User: The target is a PAS domain-containing protein from Alphaproteobacteria.

Target sequence: MAYWDDLRGDREYPPPGEVDPNVIGDDWPNCAMLEIADPLADSRFHHVGAELLHGKQVPDEFRLRDCPQDTLLHYLTDYLSRTLDKGVPMSLGGEGKVVSGDLLYRSILLPLSSDGTQIDYVLGAANGRLVTGDDS

Starting binder: RKYRYLKIMKKEVNKDGKTYLFEAYEANGKIYIDAAWASDGEPILVERLSDNKAAVYDKNDNLIVTLDLKKEFKQ

This is the structural model for those sequences.
């Protein structure tokens, strides 16, 4: 969130073109960049970090409707409509199921705007830890 | 995470028999909540209301608590 806040400066939203994977660094595999469409299910992923997918395969034209249910990506995008309605960054924390067990996760959705007012992209990030798997 | 080198501050808040754990960091003189969880494992949402206030909601958009970030994390 601090990166988003610094990047936007005095603007309401930072443009998606100013998001720099090199500044994000080691967290980029936990990020997703989504181009917002109407209907929302037609929104397209321009980047999805491998850490969000747990080894599941995704189509070449990866849309929100194609998001696998038992993934960090699903939990990250599950509150996308609320984020768009409020028009501000939102964080989510919880416990959810993935293919390998229960996951304690944290996530954030960050609205972006190419024109400064209309949200047309969202930058998301999430990570989690299995609560029933490898630590037990 | 763009904040992985920052100091993580932790706080527990008890409300209506449930415990909520928050993790936050400071950047550019502002406090940001990075993670929040409920003891019952139910999803909770955090919305930053201002530079010093955050609202915490349950999955049904009911307000759980409003946090004063400096009071909670800087004393």
């Amino acid at each position: 969130m601090a990166y988003w806040d610094d990047l936007r400066g005095d603007r309401e939203y930072p443009p998606p073109g100013e998001v720099d994977p090199n500044v994000i660094g080691d967290d980029w595999p936990n990020c997703a960049m989504l181009e917002i469409a109407d209907p929302l299910a037609d929104s397209r992923f321009h980047h999805v970090g491998a850490e969000l997918l747990h080894g599941k395969q995704v189509p070449d034209e990866f849309r929100l409707r194609d998001c696998p249910q038992d993934t960090l990506l699903h939990y990250l995008t599950d509150y996308l409509s609320r984020t768009l309605d409020k028009g501000v960054p939102m964080s989510l924390g919880g416990e959810g199921k993935v293919v390998s067990g229960d996951l304690l996760y944290r996530s954030i959705l960050l609205p972006l705007s190419s024109d400064g007012t209309q949200i047309d992209y969202v930058l998301g990030a999430a990570n989690g830890r299995l609560v029933t798997g490898d630590d037990s | 995470r763009k904040y992985r080198y920052l100091k993580i501050m932790k706080k527990e808040v008890n409300k209506d028999g449930k415990t909520y754990l928050f993790e936050a960091y400071e950047a550019n003189g502002k406090i940001y909540i990075d993670a929040a969880w409920a003891s019952d494992g139910e999803p909770i949402l955090v919305e930053r209301l201002s530079d010093n206030k955050a609202a915490v909601y349950d999955k049904n958009d009911n307000l759980i608590v409003t946090l004063d970030l400096k009071k909670e994390f800087k004393q």

Model: All structures and outcomes here are computed predictions, with no lab measurement behind them.

User: The binder's A36 grazes target G93 and G94, while W37 packs on G93, G94 and L104 and hydrogen-bonds to Y105's backbone. Do A36Q and W37Q leave affinity intact?

Model: Predicted affinity actually rises, making this the working design. Q36 reaches target G93 and hydrogen-bonds to S91's side chain and backbone, while Q37 keeps only L104. The new bonds may outweigh the lost ring, though neither mutation is tested alone.

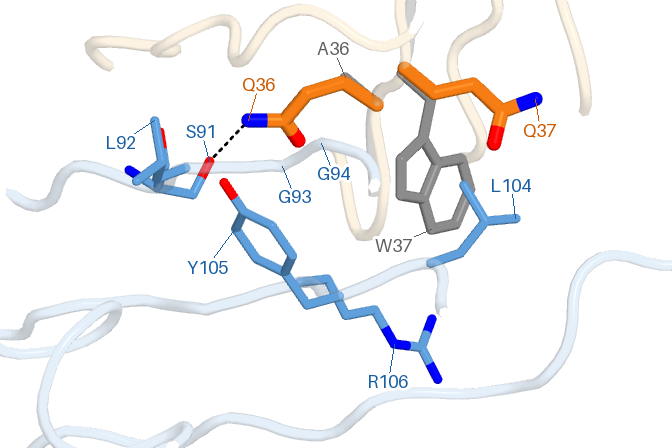
W37Q and A36Q by target S91, G93 and L104, with old side chains gray, new ones orange and target residues blue. Here and below, any dashes link polar atoms that lie close in one sampled model; the text counts only contacts that most of the models share.

User: Do R4L, A35D and I44T improve affinity? R4 has no steady contact, A35 brushes target R106, and I44 pairs backbones with target G93.

Model: No, predicted affinity is steady, so the working design stands. L4 makes no lasting contact, and D35 packs on R106, but Q37 leaves target L104. T44 keeps the backbone bond, which needs no particular side chain.

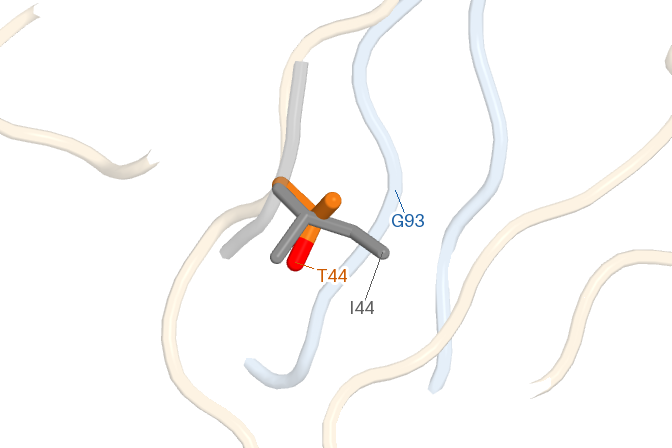
I44T beside target G93.

User: Q37 rests on target L104, and R48 on target M1. Tighter or looser after Q37D and R48M?

Model: Looser, in the prediction. M48 adds packing and a backbone bond with target P89, but D37 hardly reaches L104, and binder G41 loses its backbone bond to target E95. A short, charged aspartate probably suits leucine poorly.

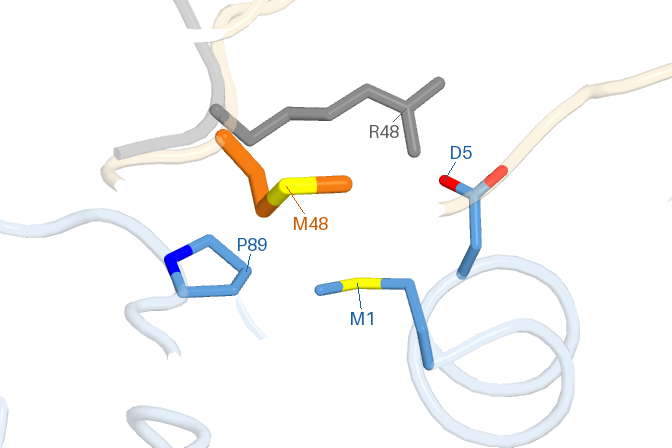
R48M near target M1, D5 and P89.

User: G41 and V46 make backbone bonds with target E95 and S91, respectively. Does affinity survive G41I and V46I?

Model: No, computed affinity drops. I46 keeps its bond, but I41 loses E95, and binder Q36 lets go of target S91 and G93. The loop may need a backbone shape that glycine adopts more easily than branched residues.

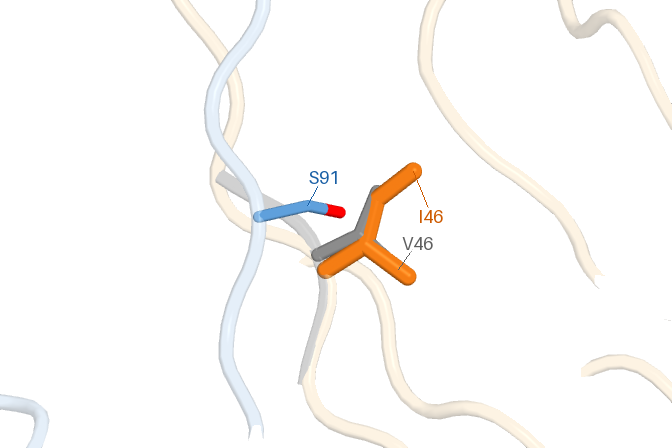
V46I beside target S91.

User: Can you tell me whether V46Y and R48W improve affinity? V46 pairs with target S91, and R48 touches target M1.

Model: No, predicted affinity falls. Both rings find contacts, with W48 spanning target M1 and P89 to S91. But the binder shifts, and its Y25 and N28 lose target A2 and D6. Two bulky additions may pry it from that helix.

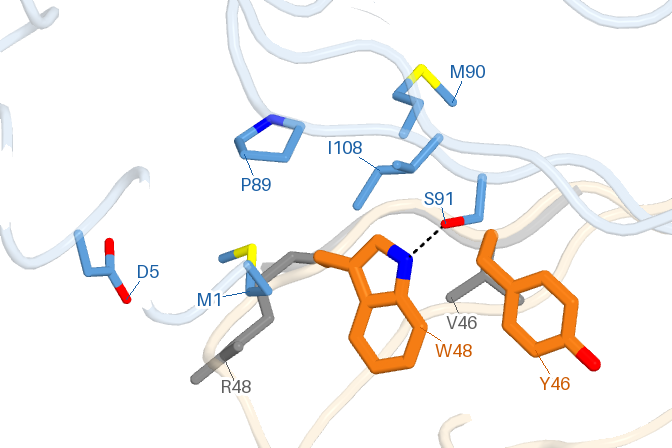
R48W and V46Y near target M1, P89, M90 and S91.

User: R1 forms a salt bridge with target D27, and L45 nestles among target Y79, R82, M90 and L92. Tighter or looser with R1H and L45F?

Model: Looser, as modelled. H1 gives up the bridge. F45 keeps the same neighbours, but binder N28, Q36 and Q37 each lose a contact, suggesting that the ring unsettles the fit.

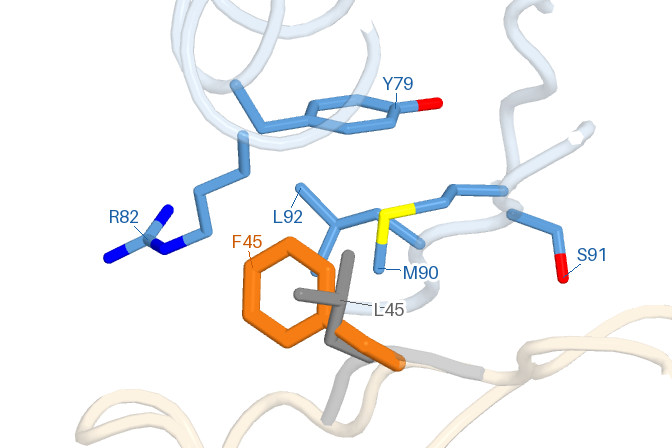
L45F among target Y79, R82, M90 and L92.

User: E23 has no stable contact, while Y32 covers target M1, A2 and D5 and hydrogen-bonds to D5. Do E23S and Y32I preserve affinity?

Model: No, expected affinity drops. S23 stays unengaged, I32 retains only M1, and binder Y25 stops packing on A2. Isoleucine lacks tyrosine's reach and hydroxyl, which likely matters here.

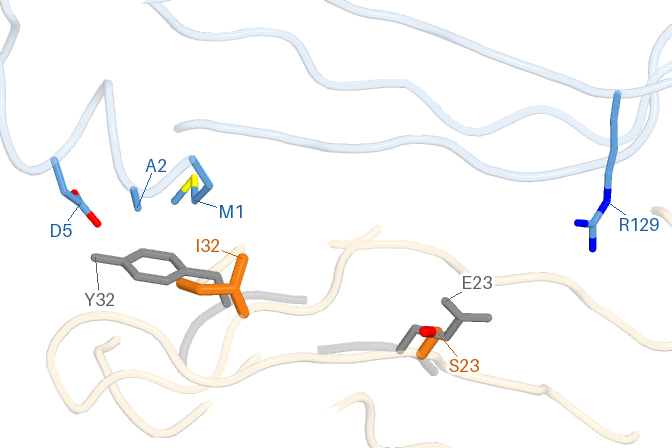
Y32I and E23S with target M1, A2, D5 and R129.

User: Do R1N and I44V raise affinity? R1 bridges to target D27, and I44 shares a backbone bond with target G93.

Model: Yes, predicted affinity improves, and both enter the working design. N1 hydrogen-bonds to D27, and V44 preserves the strand pairing, as suits valine. These small contact changes don't explain the gain.

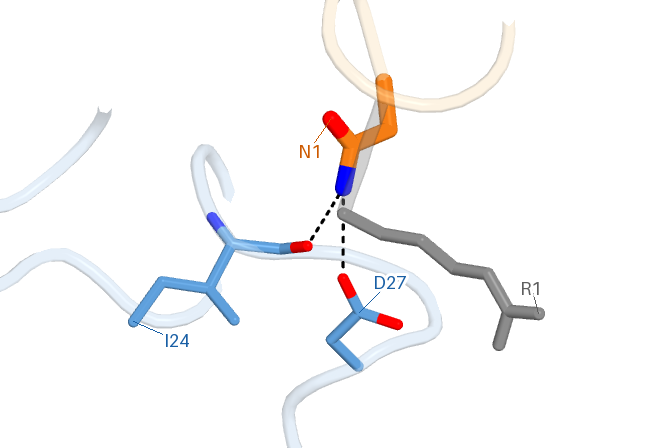
R1N near target I24 and D27, with the old binder overlaid on the new pose.

User: K30 forms a salt bridge with target D5, V44 pairs with target G93, and L45 packs on target Y79, M90 and L92. Tighter or looser after K30S, V44A and L45V?

Model: Much looser, by the prediction. A44 keeps its bond, but S30 loses D5, V45 only skims its neighbours, and binder R48 loses a backbone bond to target P89. Removing both a charge pair and hydrophobic packing plausibly accounts for it.

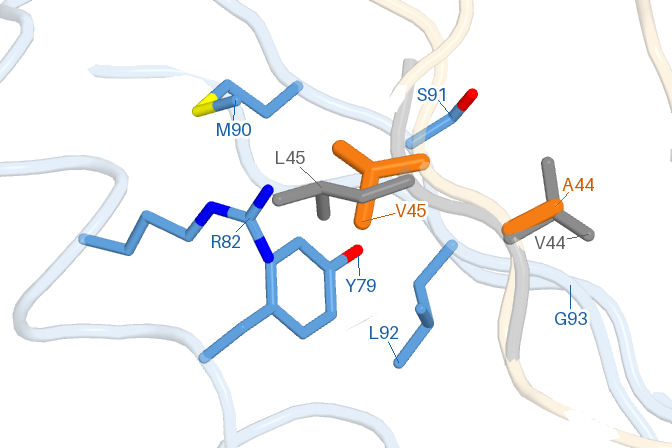
L45V and V44A by target Y79, M90, L92 and G93.

User: Y25 packs on target A2 and bonds to its backbone, Q36 holds target S91 and G93, and G41 pairs with target E95. Is affinity intact after Y25W, Q36L and G41V?

Model: No, predicted affinity falls sharply, and the binder has no reliable placement from which to read contacts. Leucine cannot make Q36's side-chain hydrogen bonds, and valine may strain the loop, but the causes can't be separated.

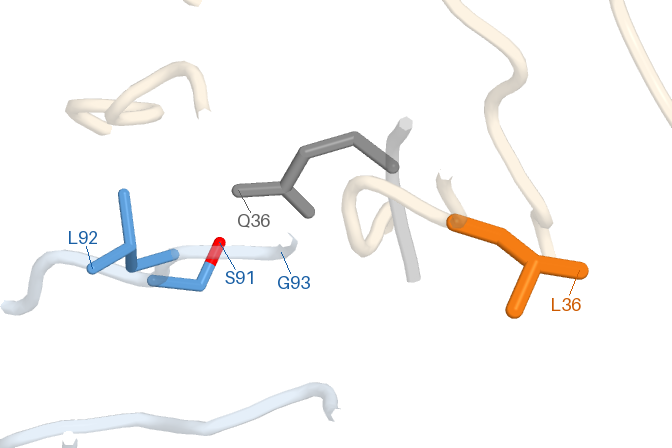
Q36L with target S91, L92 and G93.

User: Would Q36E, E42D and E47P improve affinity? Q36 bonds to target S91, E42 grazes target G93 and G94, and E47 touches target V88 and bridges to K86.

Model: No, computed affinity holds about level, and none is kept. E36 bonds to S91 and the backbone of L92 and G93, while D42 stays marginal. P47 loses the bridge but packs on target K86 and M90. New contacts, including binder Y57 on K86, may compensate.

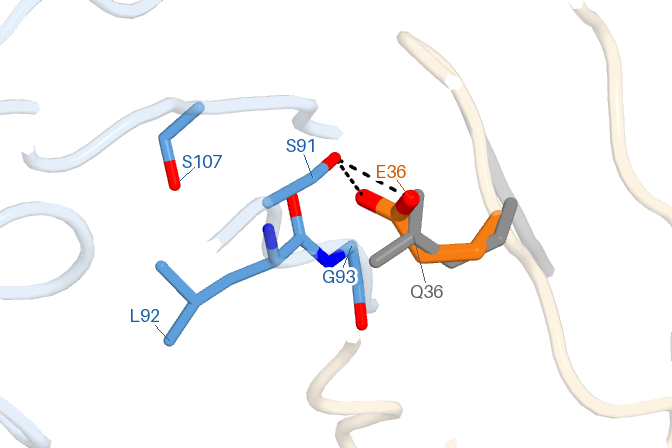
Q36E near target S91, L92, G93 and S107.

User: N1 hydrogen-bonds to target D27, and K30 and D34 form salt bridges with target D5 and R106. Tighter or looser with N1V, K30N and D34S?

Model: The prediction is looser. All three replacements make only glancing contact. Losing several polar links together is the likely cost, with each one's share unknown.

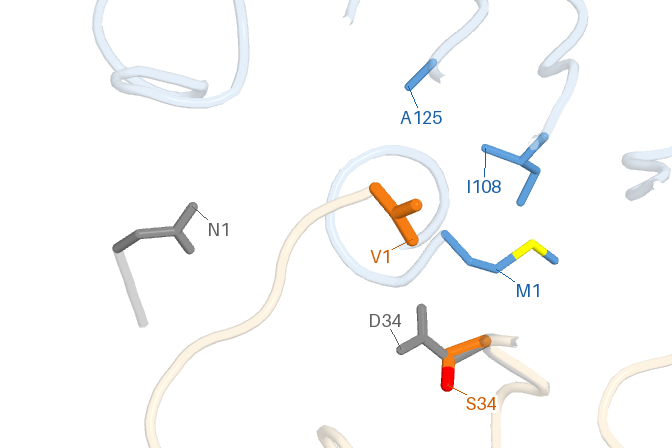
N1V and D34S with target M1, I108 and A125, the old binder overlaid on the new pose.

User: N28 hydrogen-bonds to target D6, Y32 to target D5, and E47 bridges to target K86. Do N28K, Y32F and E47D leave affinity intact?

Model: No, modelled affinity drops steeply. Yet K28 bridges to D6, D47 to both target R82 and K86, and F32 keeps its packing. The missing tyrosine hydroxyl is a suspect, but the contacts don't explain so large a fall.

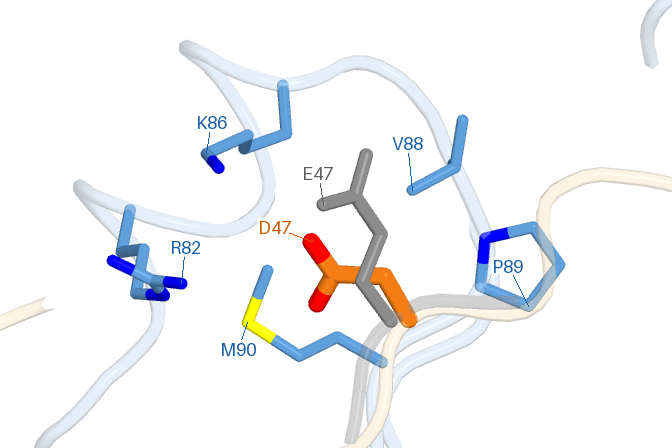
E47D among target R82, K86 and V88.

User: L45 sits against target Y79, M90 and L92, and R48 pairs backbones with target P89. Do L45I and R48Y improve affinity?

Model: No, predicted affinity declines. Y48 adds packing on target M1 and P89, but I45 touches only R82 and L92. Branching close to the backbone probably fits this hollow less well than leucine does.

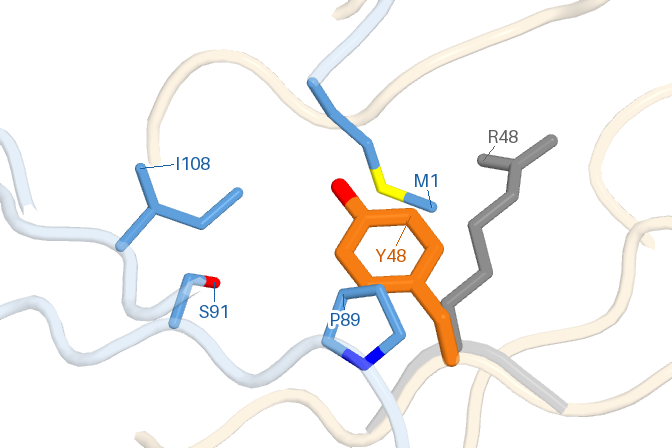
R48Y beside target M1, P89, S91 and I108.

User: Tighter or looser after N1S, R48Y and A54V? N1 bonds to target D27, R48 to target P89's backbone, and A54 has no lasting contact.

Model: Tighter, as predicted, so all three join the working design. S1 and V54 have no steady partners, while Y48 again packs on target M1 and P89. Its ring may help, which would point to L45I as the previous variant's problem, though the accompanying mutations differ.

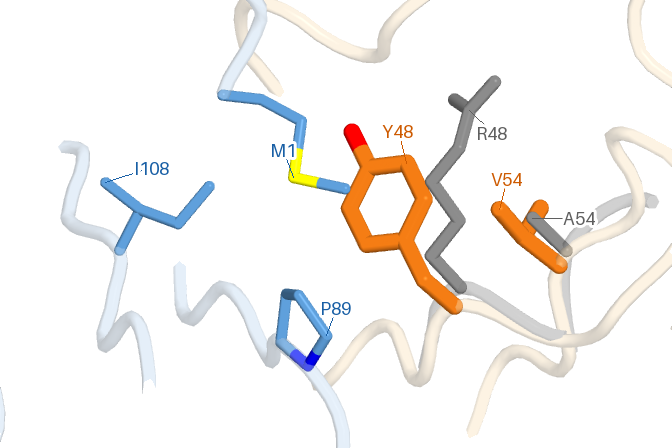
R48Y and A54V with target M1, P89 and I108.

User: P43 skims target L92 to G94 and Y105, V46 pairs with target S91, and E47 lies on target K86, V88 and M90, bridging to K86. Does affinity withstand P43V, V46Q and E47Y?

Model: No, it is predicted to fall a long way. V43 reaches target Y79 and Q46 adds a bond to S91, but Y47 loses the bridge and binder Q36 slips off target G93. Since the E47P variant tolerates losing that bridge, tyrosine's bulk or the other mutations may matter more.

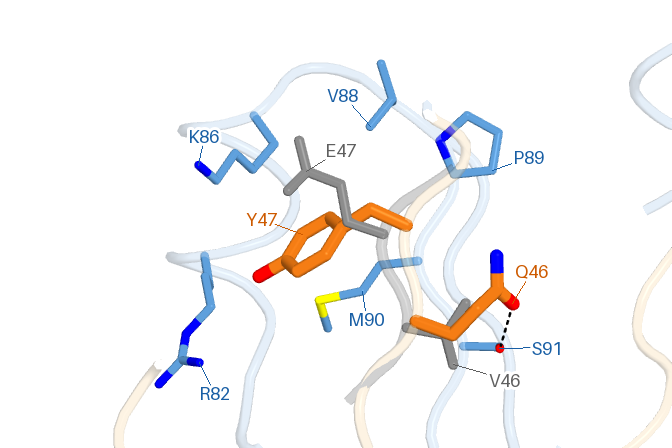
E47Y and V46Q near target K86, V88, M90 and S91.

User: K2 has no steady partner, D34 bridges to target R106, and A35 packs on it. Do K2L, D34A and A35G improve affinity?

Model: Yes, computed affinity improves, and the working design takes all three. L2 stays unengaged and G35 only brushes R106, but A34's backbone hydrogen-bonds to that arginine and binder E23 takes over the salt bridge. Trimming these side chains may let R106 settle better.

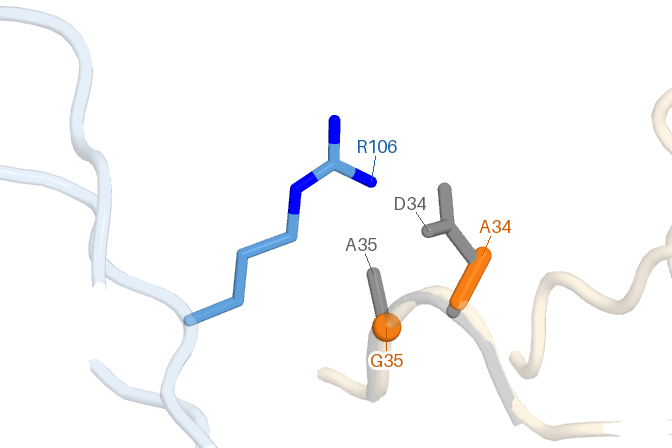
D34A and A35G beside target R106.

User: Y48 packs on target M1 and P89, and D61 bridges to target R82. Tighter or looser with Y48L and D61G?

Model: Neither, really, in the prediction, so the working design is unchanged. L48 keeps tyrosine's contacts, while G61 loses R82. The ring and this bridge both seem dispensable, unless the two effects cancel.

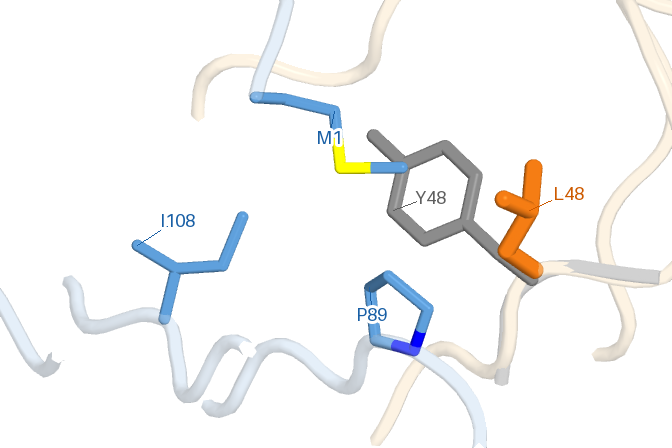
Y48L near target M1, P89 and I108.

User: Y32 covers target M1, A2 and D5, bonding to D5, and P43 lightly touches target Y105 and L92 to G94. Do Y32K and P43N keep affinity intact?

Model: No, predicted affinity drops. K32 bridges to D5 and N43 bonds to Y105, but the packing on A2 goes, as does binder E23's bridge to target R106. Charge apparently cannot replace tyrosine's combination of ring and hydroxyl.

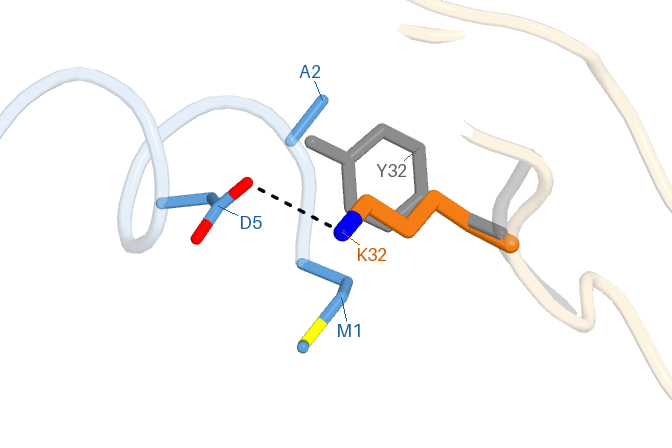
Y32K beside target M1, A2 and D5.

User: Which design comes out best?

Model: The one completed by K2L, D34A and A35G, which also carries R1S, A36Q, W37Q, I44V, R48Y and A54V relative to the start. It is predicted to bind far better than the starting binder, with a confidently modelled interface.

Final sequence: SLYRYLKIMKKEVNKDGKTYLFEAYEANGKIYIAGQQASDGEPVLVEYLSDNKVAVYDKNDNLIVTLDLKKEFKQ

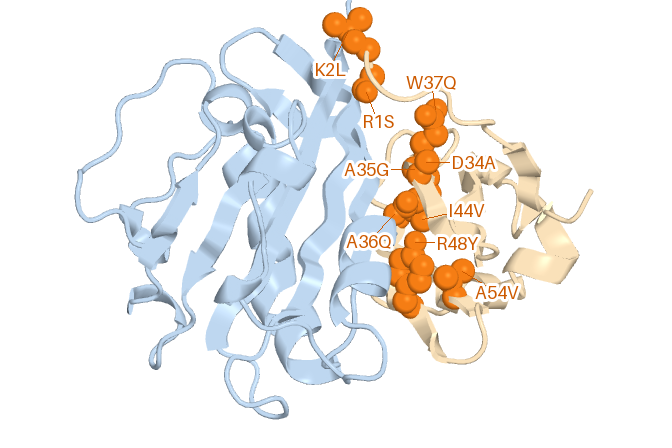
The final complex, with the target pale blue, the binder pale orange and side chains that differ from the start as orange spheres.

User: What does this target want from a binder?

Model: The predictions favor strand pairing, with binder G41, V44, V46 and Y48 bonding backbone to backbone with target E95, G93, S91 and P89. Along that edge, they favor glycine at 41, valine at 44 and 46, and tyrosine or leucine at 48. Leucine at 45 fills the hollow formed by target Y79, R82, M90 and L92, and glutamine or glutamate at 36 hydrogen-bonds to S91.

Around the target's first helix, they favor binder Y25 on A2, K30 opposite D5, and Y32 for both packing and a bond to D5. Elsewhere, binder Q37 rests on target L104 and E47 meets K86, while small residues at 34 and 35 accompany E23's bridge to R106.

They disfavor variants that replace G41, L45 or Y32, shorten K30, or enlarge V46. Those mutations all come with others, so individual blame is an inference, but extra contacts repeatedly fail to raise predicted affinity when these positions are disturbed.